# Substitutions in a minibinder against a Burkholderia DUF4406 protein

The target is a DUF4406 domain-containing protein from Burkholderia.

Target sequence: MSVIYISGAMSGKPDMNFPMFNWVAHELRHQGWSVTNPVDINPDPGASWLPCIIADIEAMDECTSLAQLPGWEESFGAWIEYIVALKQHKMIYRVSLGEVVTLRRMSDHPVRVWASLAYASLFLCRRMMRKVDAVQEVIA

Starting binder: SKEERVQEILDRIYAVYEKLFAKAAENRDIEDMTEADLMELFEENPDERNETISLYMKIVDELI

Folding the sequences together gives this model.
Amino acid sequence: MSVIYISGAMSGKPDMNFPMFNWVAHELRHQGWSVTNPVDINPDPGASWLPCIIADIEAMDECTSLAQLPGWEESFGAWIEYIVALKQHKMIYRVSLGEVVTLRRMSDHPVRVWASLAYASLFLCRRMMRKVDAVQEVIA
Amino acid sequence: SKEERVQEILDRIYAVYEKLFAKAAENRDIEDMTEADLMELFEENPDERNETISLYMKIVDELI
């Protein structure tokens, strides 16, 4: 009973990165995973980030695992999802994209994650202040 | 509501960031900061670092 949530950056990418999420979801389902894809949860690319992240976290309750797409570190929402997954004792996987989609199991310490969250959030906030309304940029 | 409470916390985080970046901008281009530069900025400003960590924990607690 393994249900995997796909986490990654959406805002600031072509087509909100929906093609990447959908392709990885399809590939993981083909490999036998049950997949929760945030594109299915929040399909409107114009939606406000805060309602989206609330819905995403609620959907994660039913997931055993988190899959982090390449570039997930650029997304504030993805950092929040990662911290939630750690607090809920989910299995963390990093996604590698090649001829096939592969997953690498991660072992992480919560203290290191908290420090990294503060640094990543500072970086993302600076980026948001320079280019796009901060509320819109926080949409994962 | 949950949404309103989280937005309030985000507003507080932005206030901390604005203060921190205003200090950093006095002697550097903040657009060019590397990960190492950001880590140094937090090391130089532990009160702001600790405040942002606490506020992010509050966001996580609200969302769970």

All structures and changes in binding described here are computed, not measured.

## E3D and I64M

With E3D and I64M, predicted binding is weaker than for the starting design, which remains the parent. In helix 1, E3 lies against target L50, P51 and I54, whereas the shorter aspartate reaches only L50. The terminal methionine keeps target V84 and K87 and adds Q88, so lost reach at position 3 seems the likelier cost.

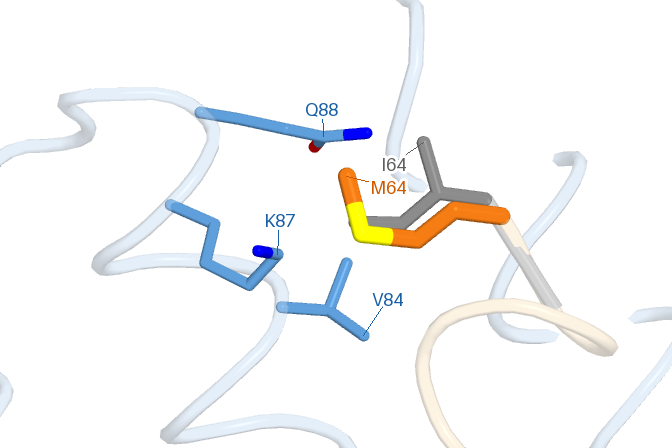
I64M beside target V84, K87 and Q88, with the old side chain gray, the new one orange and target residues blue. Throughout, dashed lines are the polar contacts of just the one model drawn; a bond that most other predictions lack is treated as absent in the text.

## E3R and Y14T

Pairing E3R with Y14T is computed to be unfavorable. Arginine retains only target P51. The Y14 ring covers target C125 and M128, while threonine just grazes M128. Both substitutions give up hydrophobic contact along helix 1, and either could be responsible.

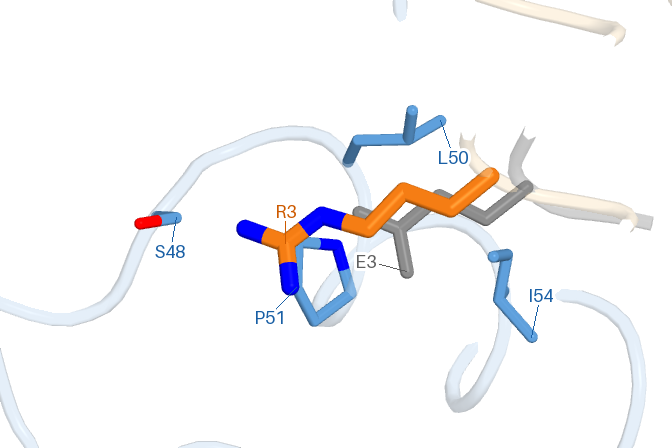
E3R near target S48, L50, P51 and I54.

## I30Q and F42W

I30Q and F42W leave predicted binding about the same. Binder loop residue 30 loses its backbone hydrogen bond to target R126. In helix 2, F42 meets target A118, Y119 and L122, but tryptophan meets only L122. These losses do not explain the neutral result, and the parent stays.

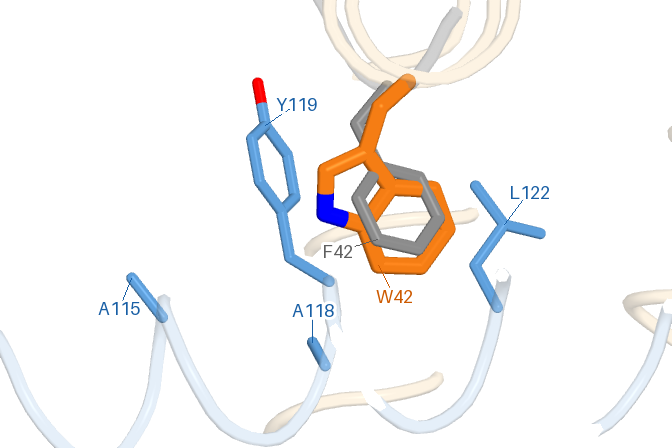
F42W with target A115, A118, Y119 and L122.

## I30T and Y56D

The candidate carrying I30T and Y56D has much weaker predicted binding, and no reliable bound structure emerges. In the parent's helix 3, Y56 sits against target F76 and L117 and hydrogen-bonds to S121. Burying a carboxylate there is probably costly, though the loop substitution may contribute.

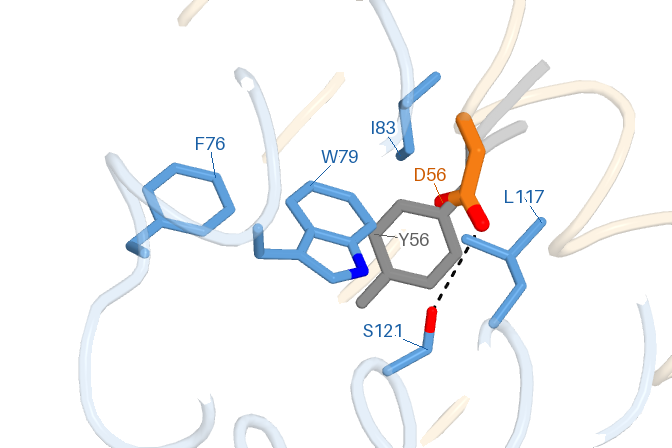
Y56D among target F76, W79, I83, L117 and S121.

## Q7M and L10F

Together, Q7M and L10F are predicted to be severely damaging. The parent's Q7 only brushes target L50, while L10 rests on target F76. A rigid ring at position 10 might crowd that spot, but the candidate's placement is too uncertain to tell.

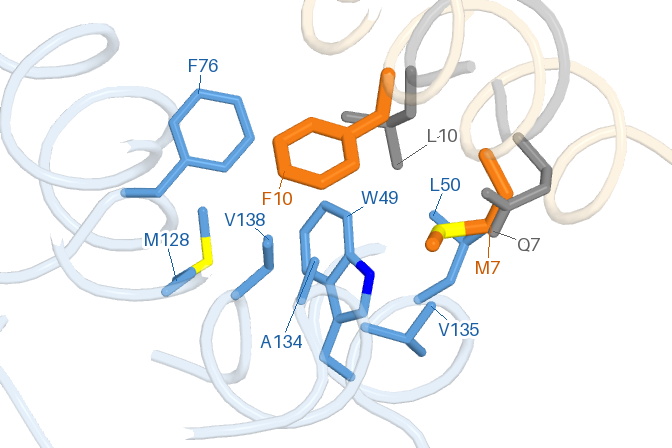
Q7M and L10F overlaid on the parent's pose, near target W49, L50, F76 and V135.

## V60I and D61E

V60I with D61E is predicted to be tolerated, with no clear gain, and neither is kept. Isoleucine adds target I80 and V84 to the valine's contacts with I83, K87 and W114. Glutamate preserves the salt bridge to target K87. This end of helix 3 apparently has room for slightly larger side chains of the same chemistry.

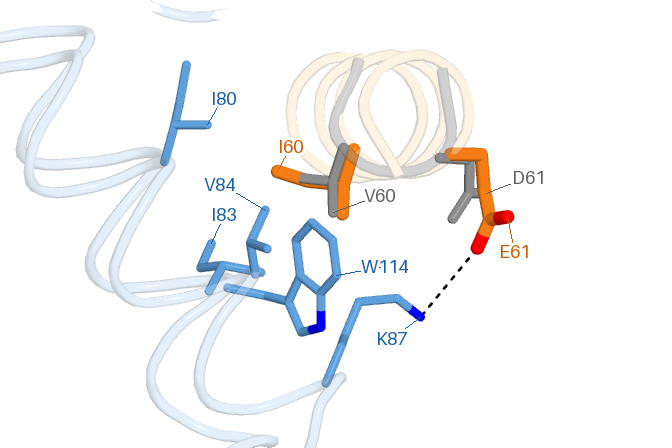
V60I and D61E facing target I80, I83, V84, K87 and W114.

## I30L and Y56I

Predicted binding is much stronger with I30L and Y56I, and this candidate becomes the parent. I56 gives up the tyrosine's hydrogen bond but keeps target F76, L117 and S121 and adds A120. The hydroxyl of target S121 now bonds to binder Y17 and T52, and binder E18 reaches target M128.

Meanwhile, L30 only skims target M129, and both its backbone bond to target R126 and the binder's D61 salt bridge disappear. A compact hydrophobe at 56 plausibly lets the helices settle better, although neither substitution is tested alone.

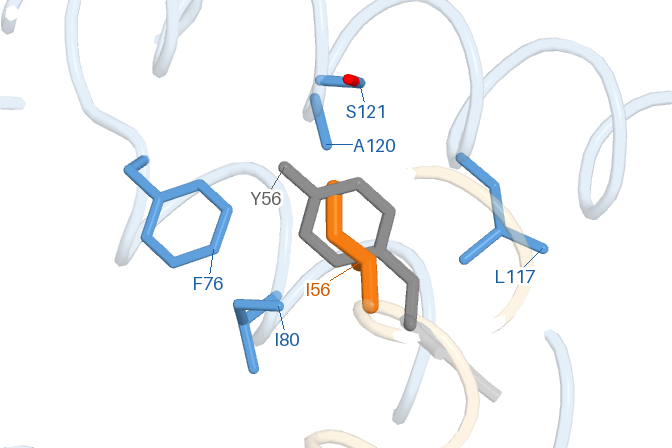
Y56I among target F76, I80, L117, A120 and S121.

## M39R and I53L

Adding M39R and I53L to the new parent is computed to be neutral, so neither carries forward. Arginine lies on target L122 as methionine does, presumably through its aliphatic stem. L53 keeps target L117 and A118 but loses W114. Binder I13 meets target L124 and the D61 salt bridge returns, perhaps compensating.

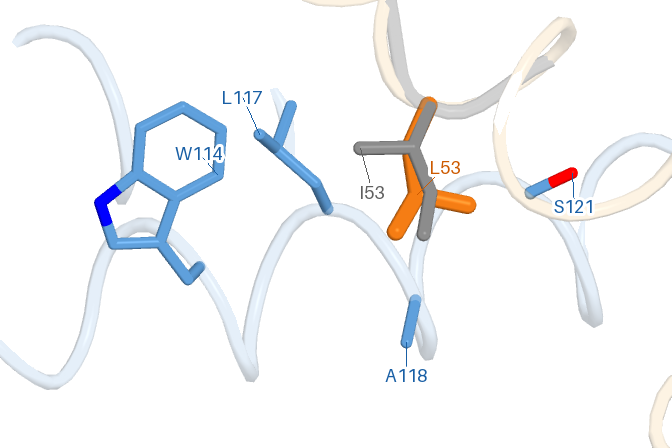
I53L beside target W114, L117, A118 and S121.

## F21K and L38I

F21K and L38I are predicted to be advantageous, and both join the parent. F21 lies across target C125, M128 and M129; lysine keeps M129 and hydrogen-bonds to the backbone of target K131. In helix 2, I38 holds target L122 and R126 while exchanging M129 for C125. Binder Y14 also gains target I139. Lysine may suit the end of this target helix by offering both a nonpolar stem and a polar tip, but its share of the gain is unknown.

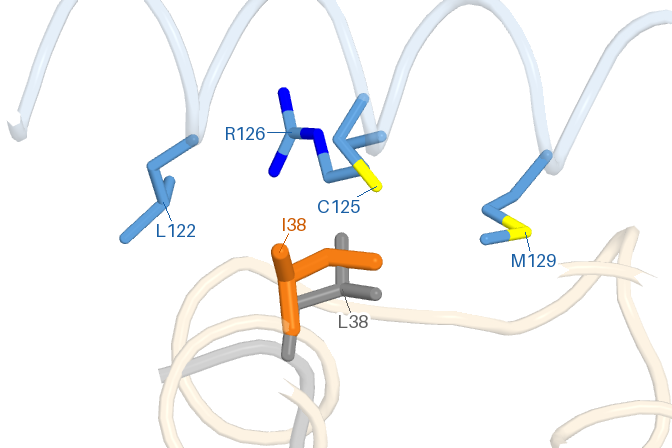
L38I against target L122, C125, R126 and M129.

## E31A and T52L

E31A combined with T52L weakens predicted binding. Alanine removes only a marginal contact between the binder's loop and target R130. Leucine cannot make the T52 hydrogen bond to target S121, and binder Y17 loses its bond to that hydroxyl too. Disruption of this small polar network is the more plausible cause.

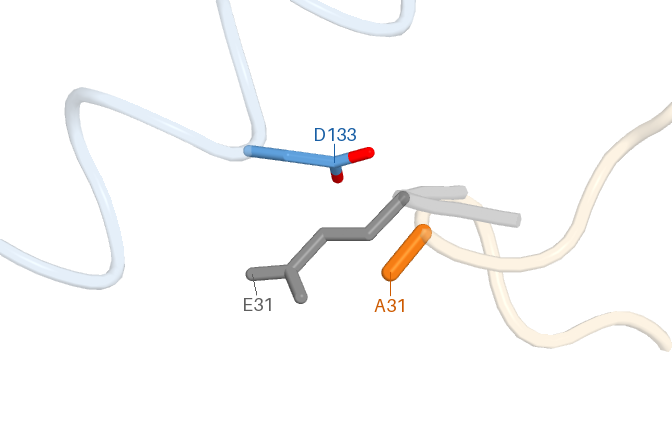
E31A with target D133.

## E18I and L20F

The pair E18I and L20F is computed to be strongly unfavorable. E18 rests on target M128 and L20 grazes target M129, but neither replacement holds a steady contact. Binder Y17 gains target M129 while losing L124 and its hydrogen bonds to S121, which suggests that helix 1 shifts.

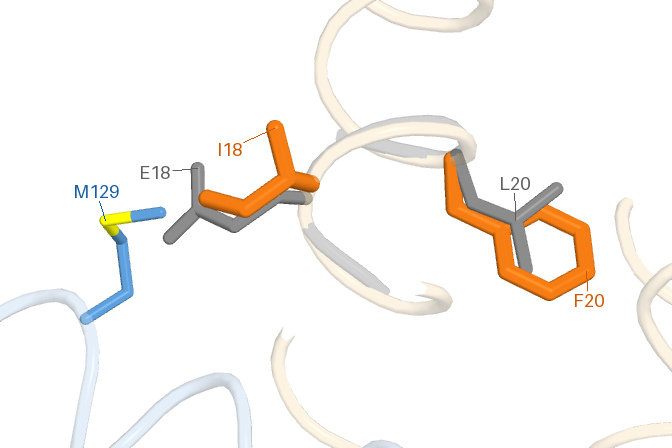
E18I and L20F near target M129, with the parent overlaid on the candidate's pose.

## L41S and F42T

With L41S and F42T, predicted binding is far weaker, and the binder cannot be placed with confidence. The parent's F42 covers target S121, L122 and C125, while L41 hardly reaches target M129. Small polar replacements probably strip that cover and may loosen the binder's own core.

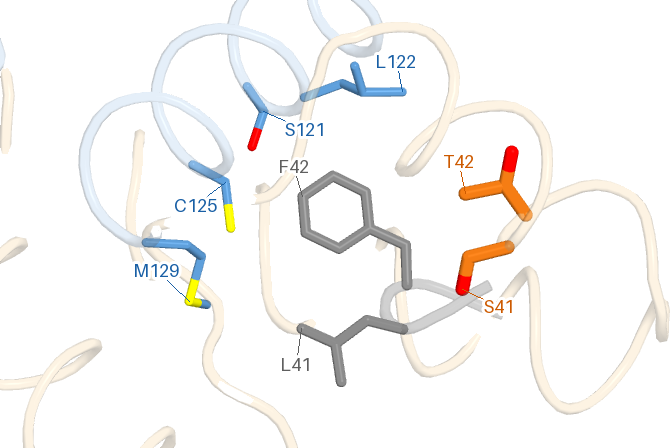
L41S and F42T overlaid on the parent's pose, beside target S121, L122, C125 and M129.

## E31D and I56L

E31D and I56L are predicted to be damaging. D31 gains a hydrogen bond to the backbone of target K131, yet L56 loses target L117 and binder E35 leaves target L122. Since leucine and isoleucine are the same size, branching may matter at 56, though a rearranged loop could also be responsible.

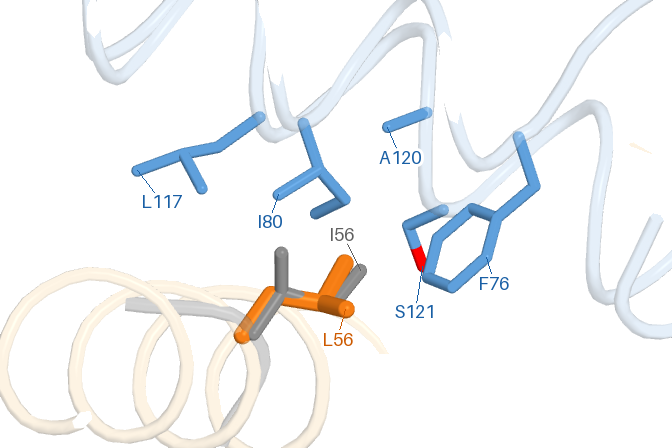
I56L among target F76, I80, L117, A120 and S121.

## E35S and L63I

Predicted binding falls sharply with E35S and L63I. Serine touches target Y119 in place of L122, and I63 keeps the leucine's partners, target I54 and I57. The distant changes look more telling: binder Y17 loses its hydrogen bonds to target S121, and Y14 leaves target I139. A new salt bridge from binder K2 to target E58 evidently does not compensate.

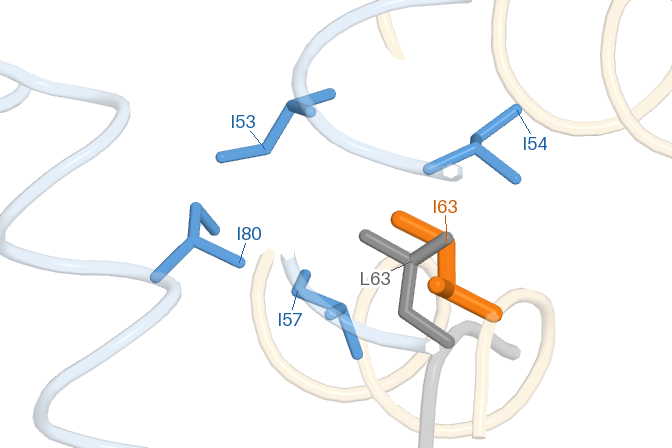
L63I near target I53, I54, I57 and I80.

## L41A and L63I

L41A with L63I is computed to be highly unfavorable and yields no dependable complex. The parent's L41 scarcely contacts the target, so it may instead brace the fold, while L63 lies on target I54 and I57. Both positions have figured in earlier large losses, but always with a partner, so blame cannot be assigned.

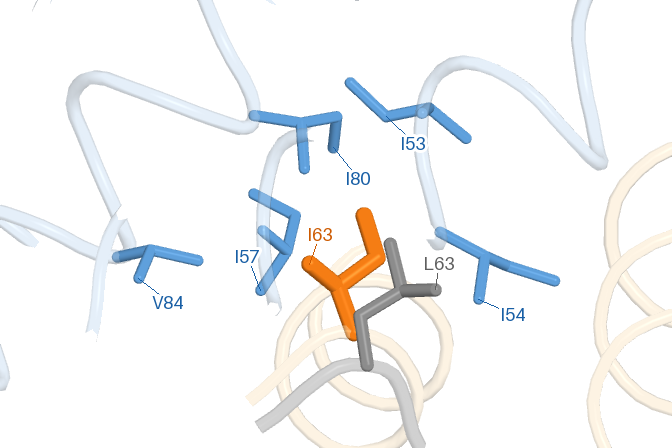
L63I overlaid on the parent's pose, near target I53, I54, I57, I80 and V84.

## K2Q and Y17F

K2Q and Y17F make predicted binding much weaker, leaving the bound arrangement uncertain. Phenylalanine could still cover target L124, C125 and M128, but it lacks the hydroxyl that ties Y17 to the backbone and side chain of target S121. That seems more serious than altering the K2 contact with target I54.

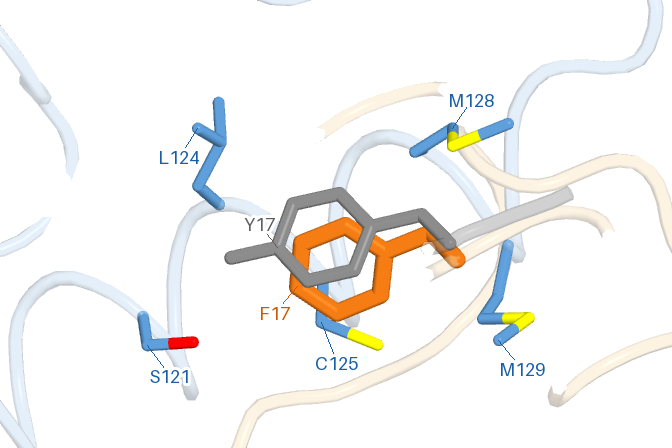
Y17F overlaid on the parent's pose, with target S121, L124, C125 and M128.

## E3F and M39V

Introducing E3F and M39V is predicted to be very damaging. Despite its hydrophobicity, phenylalanine keeps only target L50, losing P51 and I54. The short valine no longer reaches target L122, which binder E35 also leaves. Flexible reach may count for more than greasiness at these positions.

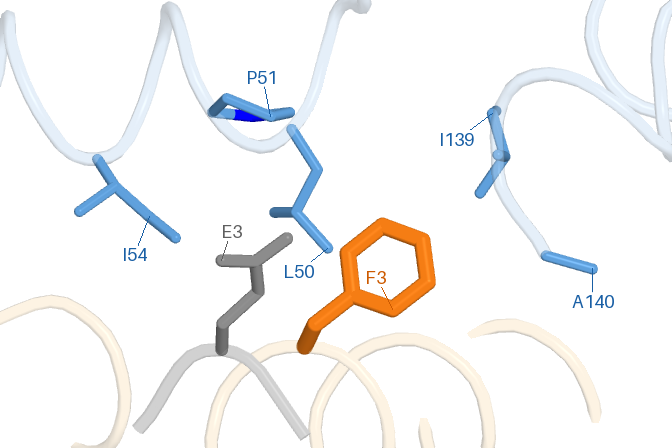
E3F beside target L50, P51, I54 and I139.

## Y17L and M57E

For Y17L with M57E, predicted binding is far weaker, with no trustworthy placement. Leucine cannot supply the tyrosine's hydrogen bonds to target S121. M57 lies against target K87 and L117, so glutamate might pair with the lysine but would put charge beside the leucine. Either substitution could account for the loss.

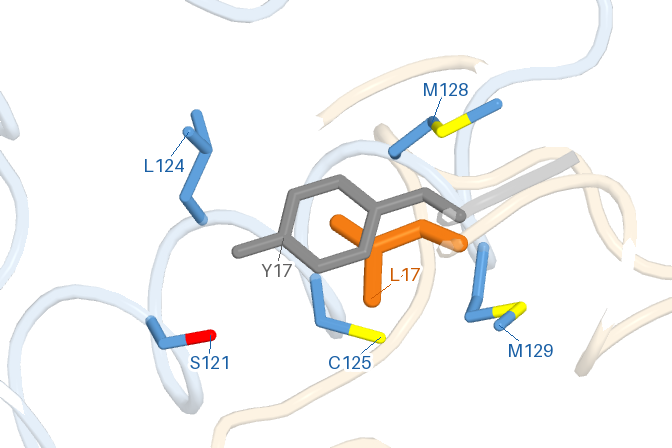
Y17L overlaid on the parent's pose, with target S121, L124, C125 and M128.

## The final design: F21K, I30L, L38I and Y56I

The best design carries F21K, I30L, L38I and Y56I. Its interface is modelled confidently, and its predicted binding is much stronger than the starting binder's.

Final binder: SKEERVQEILDRIYAVYEKLKAKAAENRDLEDMTEADIMELFEENPDERNETISLIMKIVDELI

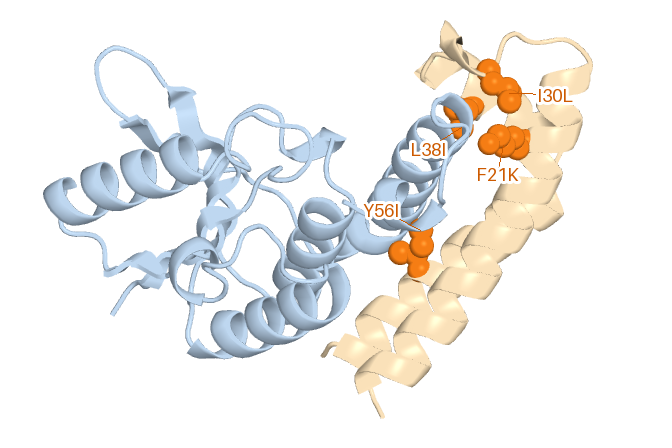
The final complex, with the target pale blue, the binder pale orange and the substituted side chains as orange spheres.

## What this target wants from a binder

The predictions favor a hydrophobic interface around a polar anchor, target S121, met by hydroxyls from binder Y17 and T52. Beside it, they prefer compact, beta-branched isoleucine at 56, against target F76, L117 and A120. Nonpolar I38, M39 and F42 in the binder surround target L122, and binder I53, M57, V60 and L63 extend the packing along helix 3.

At the edges, the predictions favor flexible side chains with polar tips: E3 over target L50, P51 and I54, E18 on target M128, E35 on target L122, and K21 reaching the target's K131 backbone.

Because substitutions come in pairs, each preference is an inference. With that caution, the predictions argue against removing the hydroxyls at binder positions 17 and 52, placing acids at 56 or 57, shrinking 41 and 42, adding rings at 3, 10 or 20, and swapping leucine for isoleucine at 63.